The target is a winged helix-turn-helix domain-containing protein from Dysgonomonas.

Target sequence: MENFIRSNAENIWELLCERGQMTIRQIGEHTHCRDAIIFMSIGYLVKEDKINIEDKSGTLYFESRNTITEIYY

Starting nanobody, numbered sequentially along the chain: QVQLVESGGGLVQAGGSLRLSCAASGFTFGVSIVWWYRQAPGKEREWVAAIISIEDYTWYADSVKGRFTISRDNAKNTVYLQMNSLKPEDTAVYYCNVLLFTPGSGVEDYWGQGTQVTVSA

Co-folded model of the target and the binder:
């Protein structure tokens, strides 16, 4: 489970980085994943603080958080 | 709108079992994901298991795979975490979390109050 969901989440995150905001339908069209897997992957990204979610007139749009985390000593 | 009630925590000896429950009151629209998290004193919060409402798809952290099982009873709108072969390192406060994806309302994130699990050597 971890490898499959994490791998799909990374793919979705990269897709959002490349294409900008997307809906669940658009993510499904590009990834060919079932909705359950897309939502689990997005949920993973939400908990990792890697995704922003915007509701535009009743439709949820998802976009990557392009925040580079640097380790400072 | 969504109220989460956790139960089933307690004290158990190593090797024992506990079953946690997370009951949601009210109803939800759209897709929801239920997670179990845990946090021990002085440690970072750790993801344990997850289940999605629209399918019986599940996820487990490596530290609990093969020992813990998450399940959903749709009739009771309740999610369970069956914890077997418990170890002292499983000692933590366990939290139920619901993430709702609701078109028109956005994404909502609800937490329970937590239930203590203590595993004695």
């Amino acid at each position: 489970m971890e490898n499959f969901i994490r791998s799909n989440a990374e793919n979705i995150w990269e897709l959002l980085c490349e294409r900008g905001q997307m809906t669940i339908r658009q993510i499904g069209e590009h990834t060919h994943c079932r909705d359950a897997i897309i939502f689990m992957s997005i949920g993973y990204l939400v908990k990792e603080d890697k995704i922003n979610i915007e509701d535009k007139s009743g439709t949820l749009y998802f976009e990557s958080r392009n925040t580079i985390t640097e380790i400072y000593y | 709108q969504v109220q989460l009630v956790e139960s089933g925590g307690g004290l158990v000896q190593a090797g024992g079992s506990l079953r946690l429950s997370c009951a949601a009151s009210g109803f939800t629209f759209g897709v929801s994901i239920v997670w179990w998290y845990r946090q021990a004193p002085g440690k970072e919060r750790e993801w344990v298991a997850a289940i999605i409402s629209i399918e019986d798809y599940t996820w487990y952290a490596d530290s609990v795979k093969g020992r813990f099982t998450i399940s959903r009873d749709n009739a009771k709108n309740t999610v369970y975490l069956q914890m077997n072969s418990l170890k002292p390192e499983d000692t933590a406060v366990y939290y139920c979390n619901v993430l709702l994806f609701t078109p028109g309302s956005g994404v909502e994130d609800y937490w329970g109050q937590g239930t203590q699990v203590t595993v004695s050597a």

All structures and outcomes here are computed, not measured by experiment.

Where does the W35->L design stand in predicted binding relative to the starting nanobody, the first running best?

Result: Far behind, so the start is kept. Binder W35, in CDR1, rests against G43 in a target helix, and with leucine no reliable complex emerges. Glycine has no side chain, so a broad ring may be needed to reach and cover that surface.

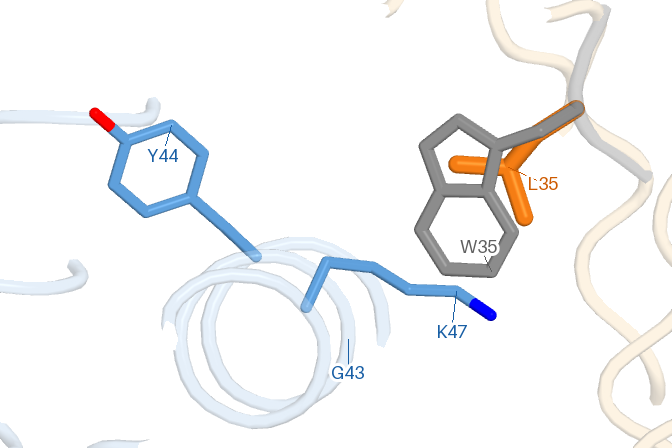
W35->L laid onto the earlier pose near target G43, Y44 and K47, with the old side chain gray, the new one orange and target residues blue. Dashes in these pictures mark polar contacts in a single prediction; only those that persist from model to model count as bonds in the text.

If we make V31->I and L99->K together, do we lose predicted affinity?

Result: Yes, it falls sharply, and both mutations are dropped. Binder V31 in CDR1 contacts target F39, while L99 in CDR3 lies on target G43 and V46. The variant's placement is uncertain. Burying a lysine on this nonpolar patch could be costly, but the mutations cannot be judged separately.

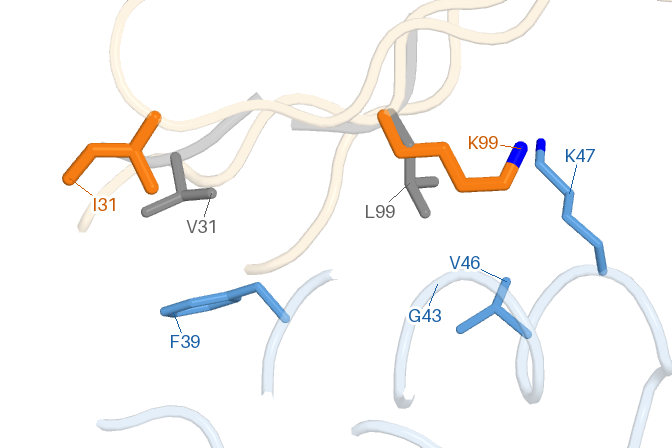
L99->K and V31->I laid onto the earlier pose, with target F39, G43, V46 and K47.

Do A50->L and L99->I leave the target bound more firmly than the running best does?

Result: No, less firmly by prediction, and neither is kept. Binder A50 in CDR2 only grazes target M40, and L99 covers target G43 and V46. No dependable pose is found. Extra bulk at 50 or branching near the backbone at 99 might spoil the fit.

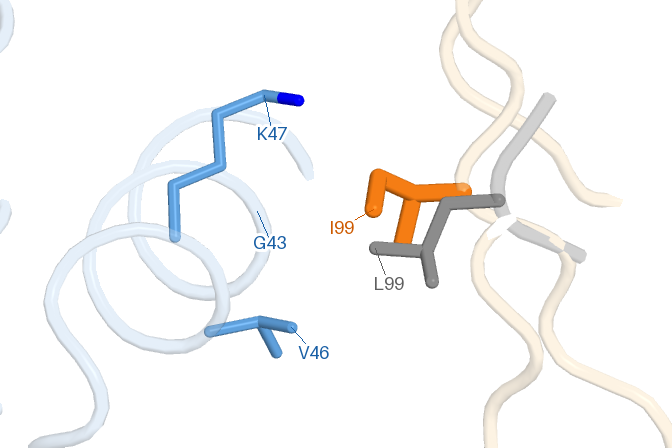
L99->I with target G43, V46 and K47.

How does L99->Y alone alter the modelled interaction with the target?

Result: It is greatly diminished, so leucine stays. The leucine's fit against target G43 and V46 gives way to an unresolved binding mode. This time the mutation is isolated, and it suggests that a rigid ring with a hydroxyl is too large or too polar for the space.

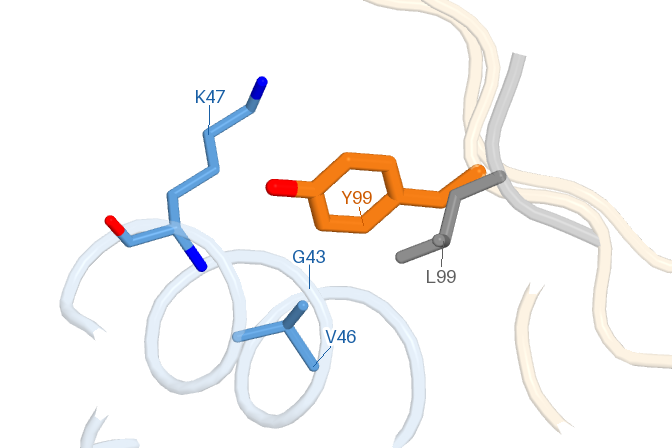
L99->Y with target G43, V46 and K47.

Can the T102->L design out-bind the running best?

Result: Yes, it is predicted to, and it becomes the running best. Binder T102 in CDR3 just brushes target L60, and leucine brushes both D55 and L60. Elsewhere, binder I52 loses its contact with target M40. These marginal changes do not explain the gain.

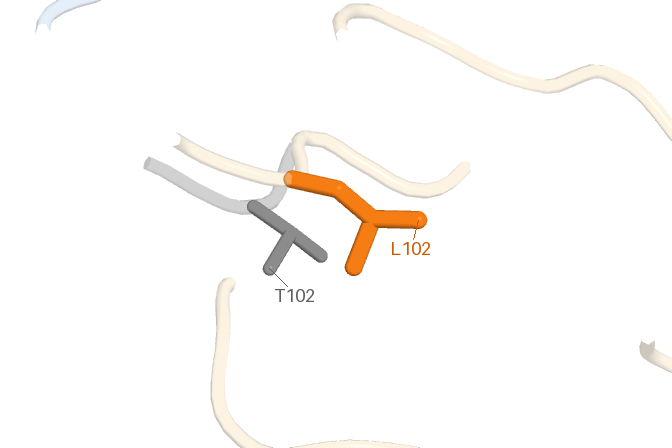
T102->L, with no target residue close enough to be drawn.

Is the E55->N version a better binder than the running best?

Result: No, it is a poorer one in the prediction, so glutamate is retained. Binder E55 in CDR2 forms a salt bridge with target R34 and leans on target A36. The shorter, neutral asparagine keeps only a faint touch on A36. Charge and reach probably both matter beside this arginine.

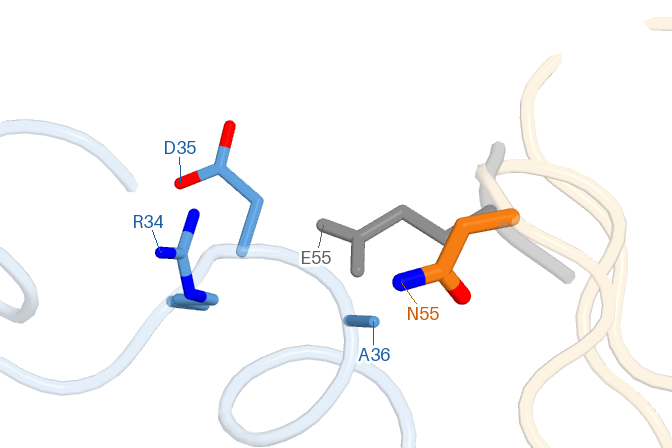
E55->N with target R34, D35 and A36.

Where does the F101->Y design stand relative to the running best?

Result: Far behind in predicted binding, and it is discarded. Binder F101 in CDR3 nestles among target F39, I42, L60 and F62, a hydrophobic pocket between helix and strands. With tyrosine, the complex cannot be placed with confidence. The added hydroxyl probably lacks room or a hydrogen-bonding partner.

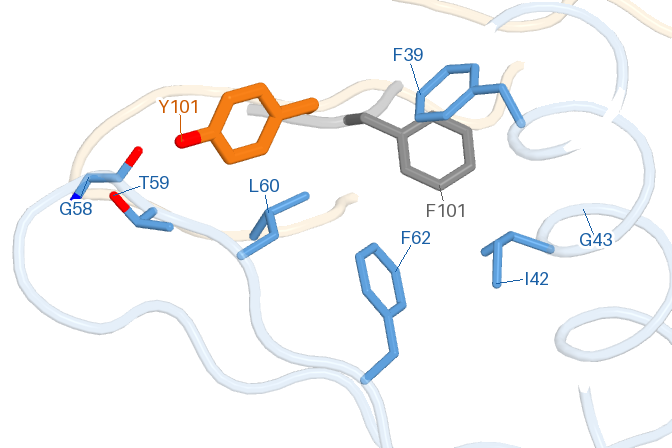
F101->Y with target residues including F39, I42, L60 and F62.

If we make L99->Y now that the binder carries L102, do we lose affinity?

Result: Yes, predicted affinity again falls steeply, and L99 remains. Leucine sits on target G43 and V46 as before, and tyrosine again yields no trustworthy pose. The same outcome in both backgrounds strengthens the inference that this ring does not fit.

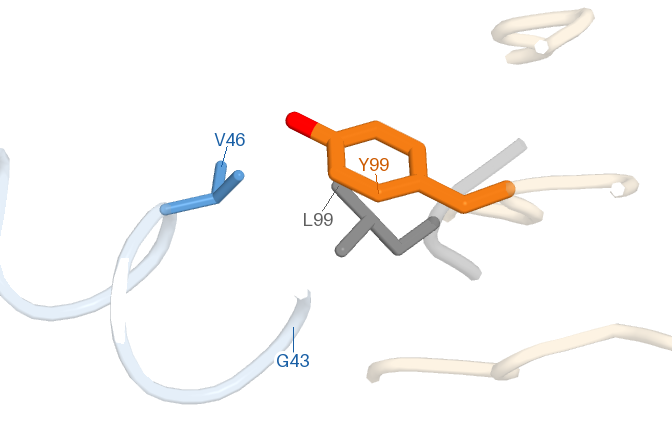
L99->Y with target G43 and V46.

Does V107->W leave the target bound more firmly than the running best does?

Result: No, it is predicted to bind far less firmly and is set aside. Binder V107 in CDR3 meets I53 on a target strand. Tryptophan is also hydrophobic, yet it leaves the binder's position in doubt. Its double ring may simply be too bulky here.

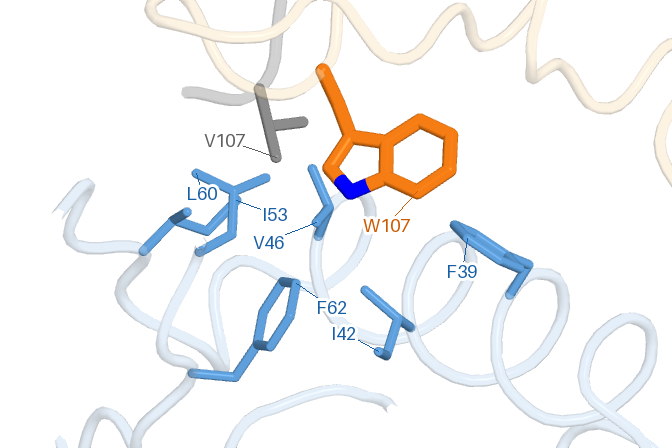
V107->W with target residues including V46, I53, L60 and F62.

How does D109->Y alter the interaction between binder and target?

Result: The predicted interaction is much weakened, so aspartate stays. Binder D109 in CDR3 makes a salt bridge with target K47, which also hydrogen-bonds to binder N97. The tyrosine variant has no convincing pose. Losing the charge, adding bulk, or both could be responsible.

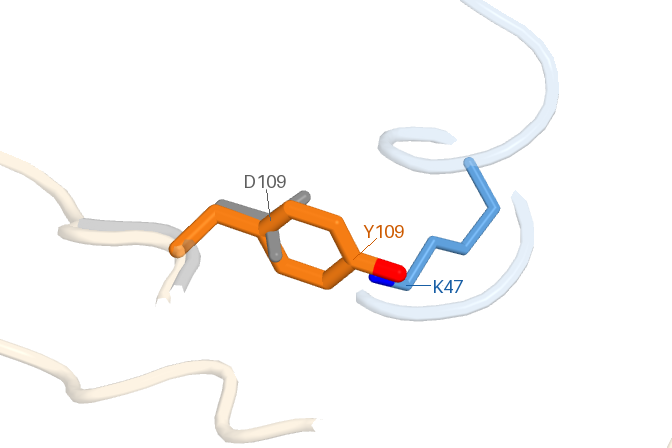
D109->Y laid onto the earlier pose, with target K47.

Can the G106->S design out-bind the running best?

Result: No, it falls far short in the prediction, and glycine is kept. Binder G106 in CDR3 skims target D55 and L60, whereas serine presses on target I53. Meanwhile, binder I54 loses target D35, and binder W59 loses target M1 and I5. Glycine may allow a loop shape that seats the whole binder, so that a local contact comes at the expense of distant ones.

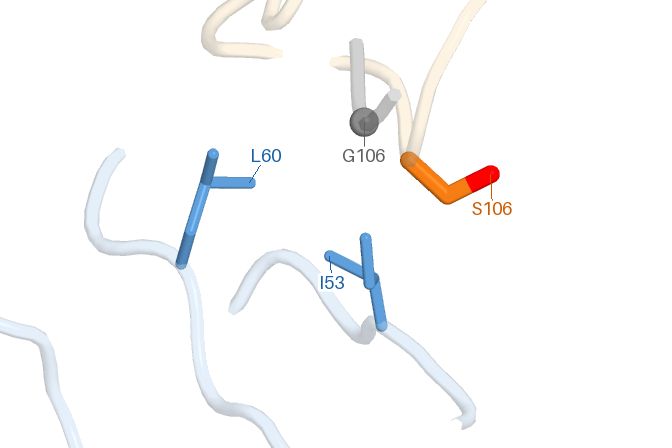
G106->S with target I53 and L60.

Is the V107->L version a better binder than the running best?

Result: Yes, it is predicted to be better and takes over as the running best. Valine reaches target I53, and leucine spans both I53 and V46. Binder Y37 gains contact with target K47, binder I52 regains target M40, and binder W59 hydrogen-bonds to the backbone of target E2, although binder F101 loses target L60. A slightly longer aliphatic chain seems to fill a gap that tryptophan would overfill.

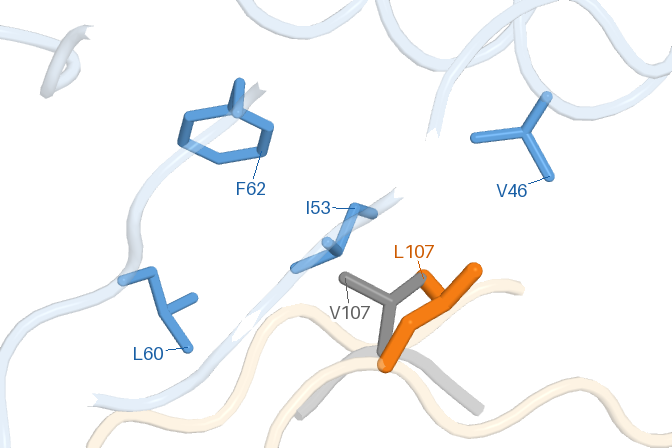
V107->L with target V46, I53, L60 and F62.

Where does a design with L99->M and L100->N stand relative to the running best?

Result: Ahead in predicted binding, so both mutations carry forward. Binder M99 covers target G43, V46 and K47, just as leucine does, and neighbouring position 100 has no consistent target contact before or after. Flexible, nonpolar methionine is evidently tolerated, but the contacts neither explain the gain nor show which mutation supplies it.

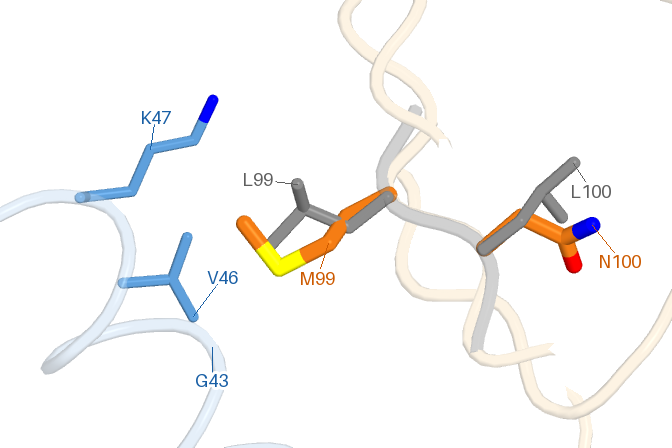
L99->M and L100->N with target G43, V46 and K47.

If we make F101->W, do we lose affinity?

Result: Yes, the computed loss is large, and phenylalanine stays. Binder F101 contacts target F39, I42, I53 and F62, while tryptophan meets only F39 and L60. Binder E55 also stops packing against target R34. The larger ring apparently cannot settle into the pocket, which, together with the tyrosine result, points to a close fit around phenylalanine.

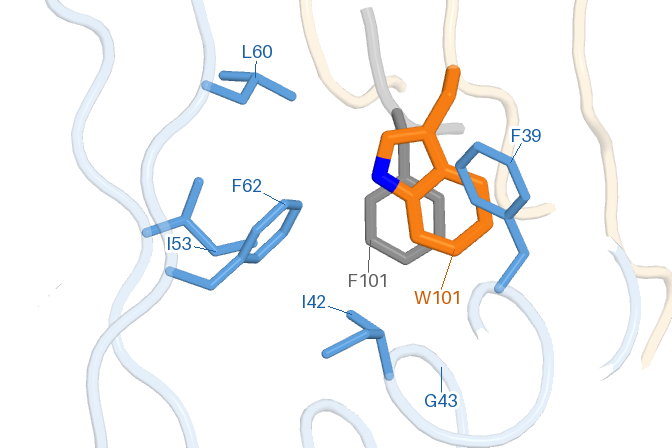
F101->W with target residues including F39, I42, I53, L60 and F62.

Do Y57->R and L102->M leave the target bound more firmly than the running best does?

Result: No, about as firmly by prediction, so the running best is unchanged. Binder Y57 in CDR2 lies on target I5, I37 and M40. Arginine gives these up and brings a like charge near target R34. Position 102 grazes target L60 either way. Binder W35 gains target M40 and binder I54 gains target F39, while binder I52 and W59 lose target M40 and Y44, respectively. Gains and losses may cancel, but neither mutation is isolated.

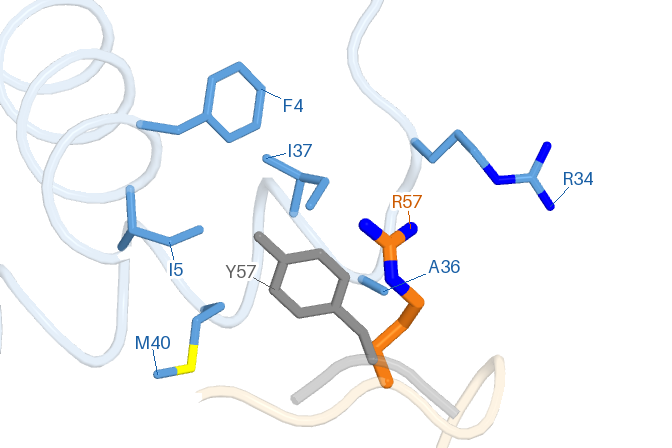
Y57->R with target residues including I5, R34, I37 and M40.

How do W35->F, Y57->M and M99->L together alter the interaction?

Result: The predicted interaction is enhanced, and this becomes the running best. Binder position 35 shifts from target G43, Y44 and K47 to M40 and K47. Position 57 moves from target I5, I37 and M40 to A36 and I37. The restored L99 keeps methionine's contacts with target G43, V46 and K47.

Elsewhere, binder I54 gains target F39 and binder E55 hydrogen-bonds to the backbone of target A36, while binder I52 and W59 lose target M40 and Y44, respectively. Smaller side chains may let CDR2 settle against the helix, with phenylalanine preserving the ring that leucine lacked at 35. No single mutation can be credited.

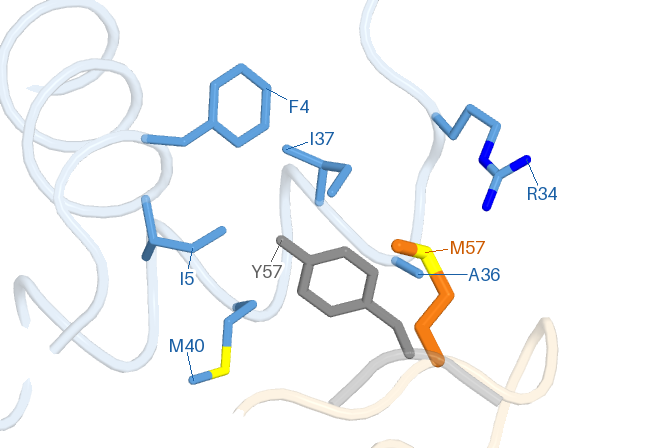
Y57->M with target residues including I5, A36, I37 and M40.

Can the I54->F design out-bind the running best?

Result: No, it is predicted to fall short, and isoleucine is kept. Either residue at this CDR2 position contacts target D35, A36 and F39. With phenylalanine, however, binder E55 loses its hydrogen bond to the backbone of target A36, and binder W47 loses target E2. The ring may nudge the loop outward without reaching any new partner.

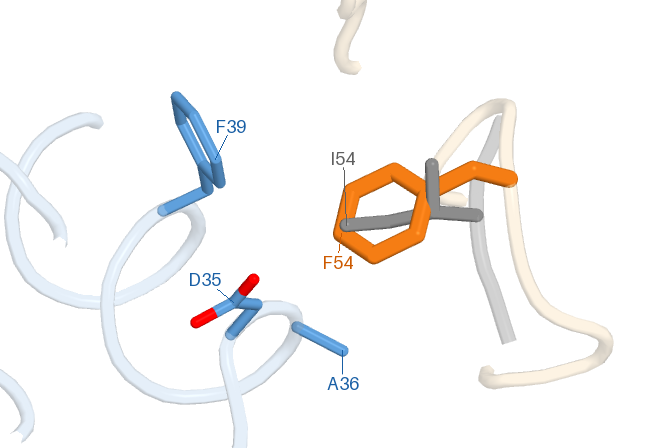
I54->F with target D35, A36 and F39.

The best design overall carries W35->F, Y57->M, L100->N, T102->L and V107->L. It is predicted to bind far better than the start, with a confidently modelled interface.

Final sequence: QVQLVESGGGLVQAGGSLRLSCAASGFTFGVSIVFWYRQAPGKEREWVAAIISIEDMTWYADSVKGRFTISRDNAKNTVYLQMNSLKPEDTAVYYCNVLNFLPGSGLEDYWGQGTQVTVSA

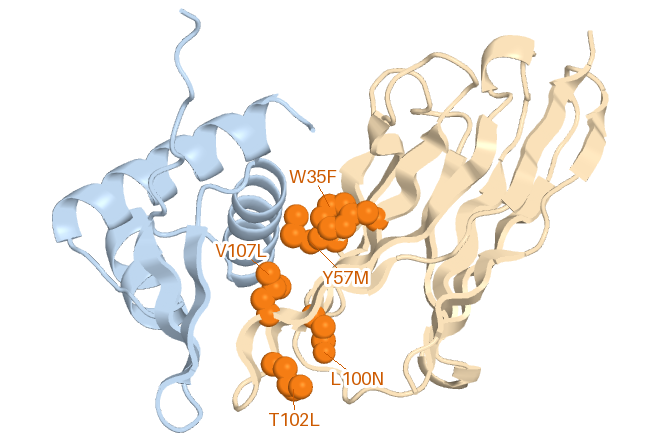
The whole final complex, with the target pale blue, the binder pale orange and side chains that differ from the start as orange spheres.

The predictions favor a binder that covers the target's helical face from A36 to K47, and the adjoining strands, with closely sized hydrophobic side chains. Binder position 101 needs phenylalanine for the pocket of target F39, I42, I53 and F62. Position 99 suits leucine or methionine over target G43 and V46, and position 107 suits leucine between target V46 and I53. Position 35 appears to need an aromatic ring. Binder V31, I33, A50, I52, I54, M57 and W59 complete the nonpolar cover around target A36, I37, F39 and M40.

Polar partners are favored at the edges. Binder E55 pairs with target R34 and the backbone of D35 and A36, binder N97 with target K47, and the backbone of binder G104 with target D55. Aspartate is preferred to tyrosine at binder 109, although its early salt bridge is not among the final contacts. Leucine is preferred to threonine at 102, for reasons that remain unclear.

The predictions argue against tyrosine at binder 99 or 101, tryptophan at 101 or 107, phenylalanine at 54, leucine at 35, asparagine at 55 and serine in place of G106. On this surface, a side chain's fit appears to matter more than added bulk.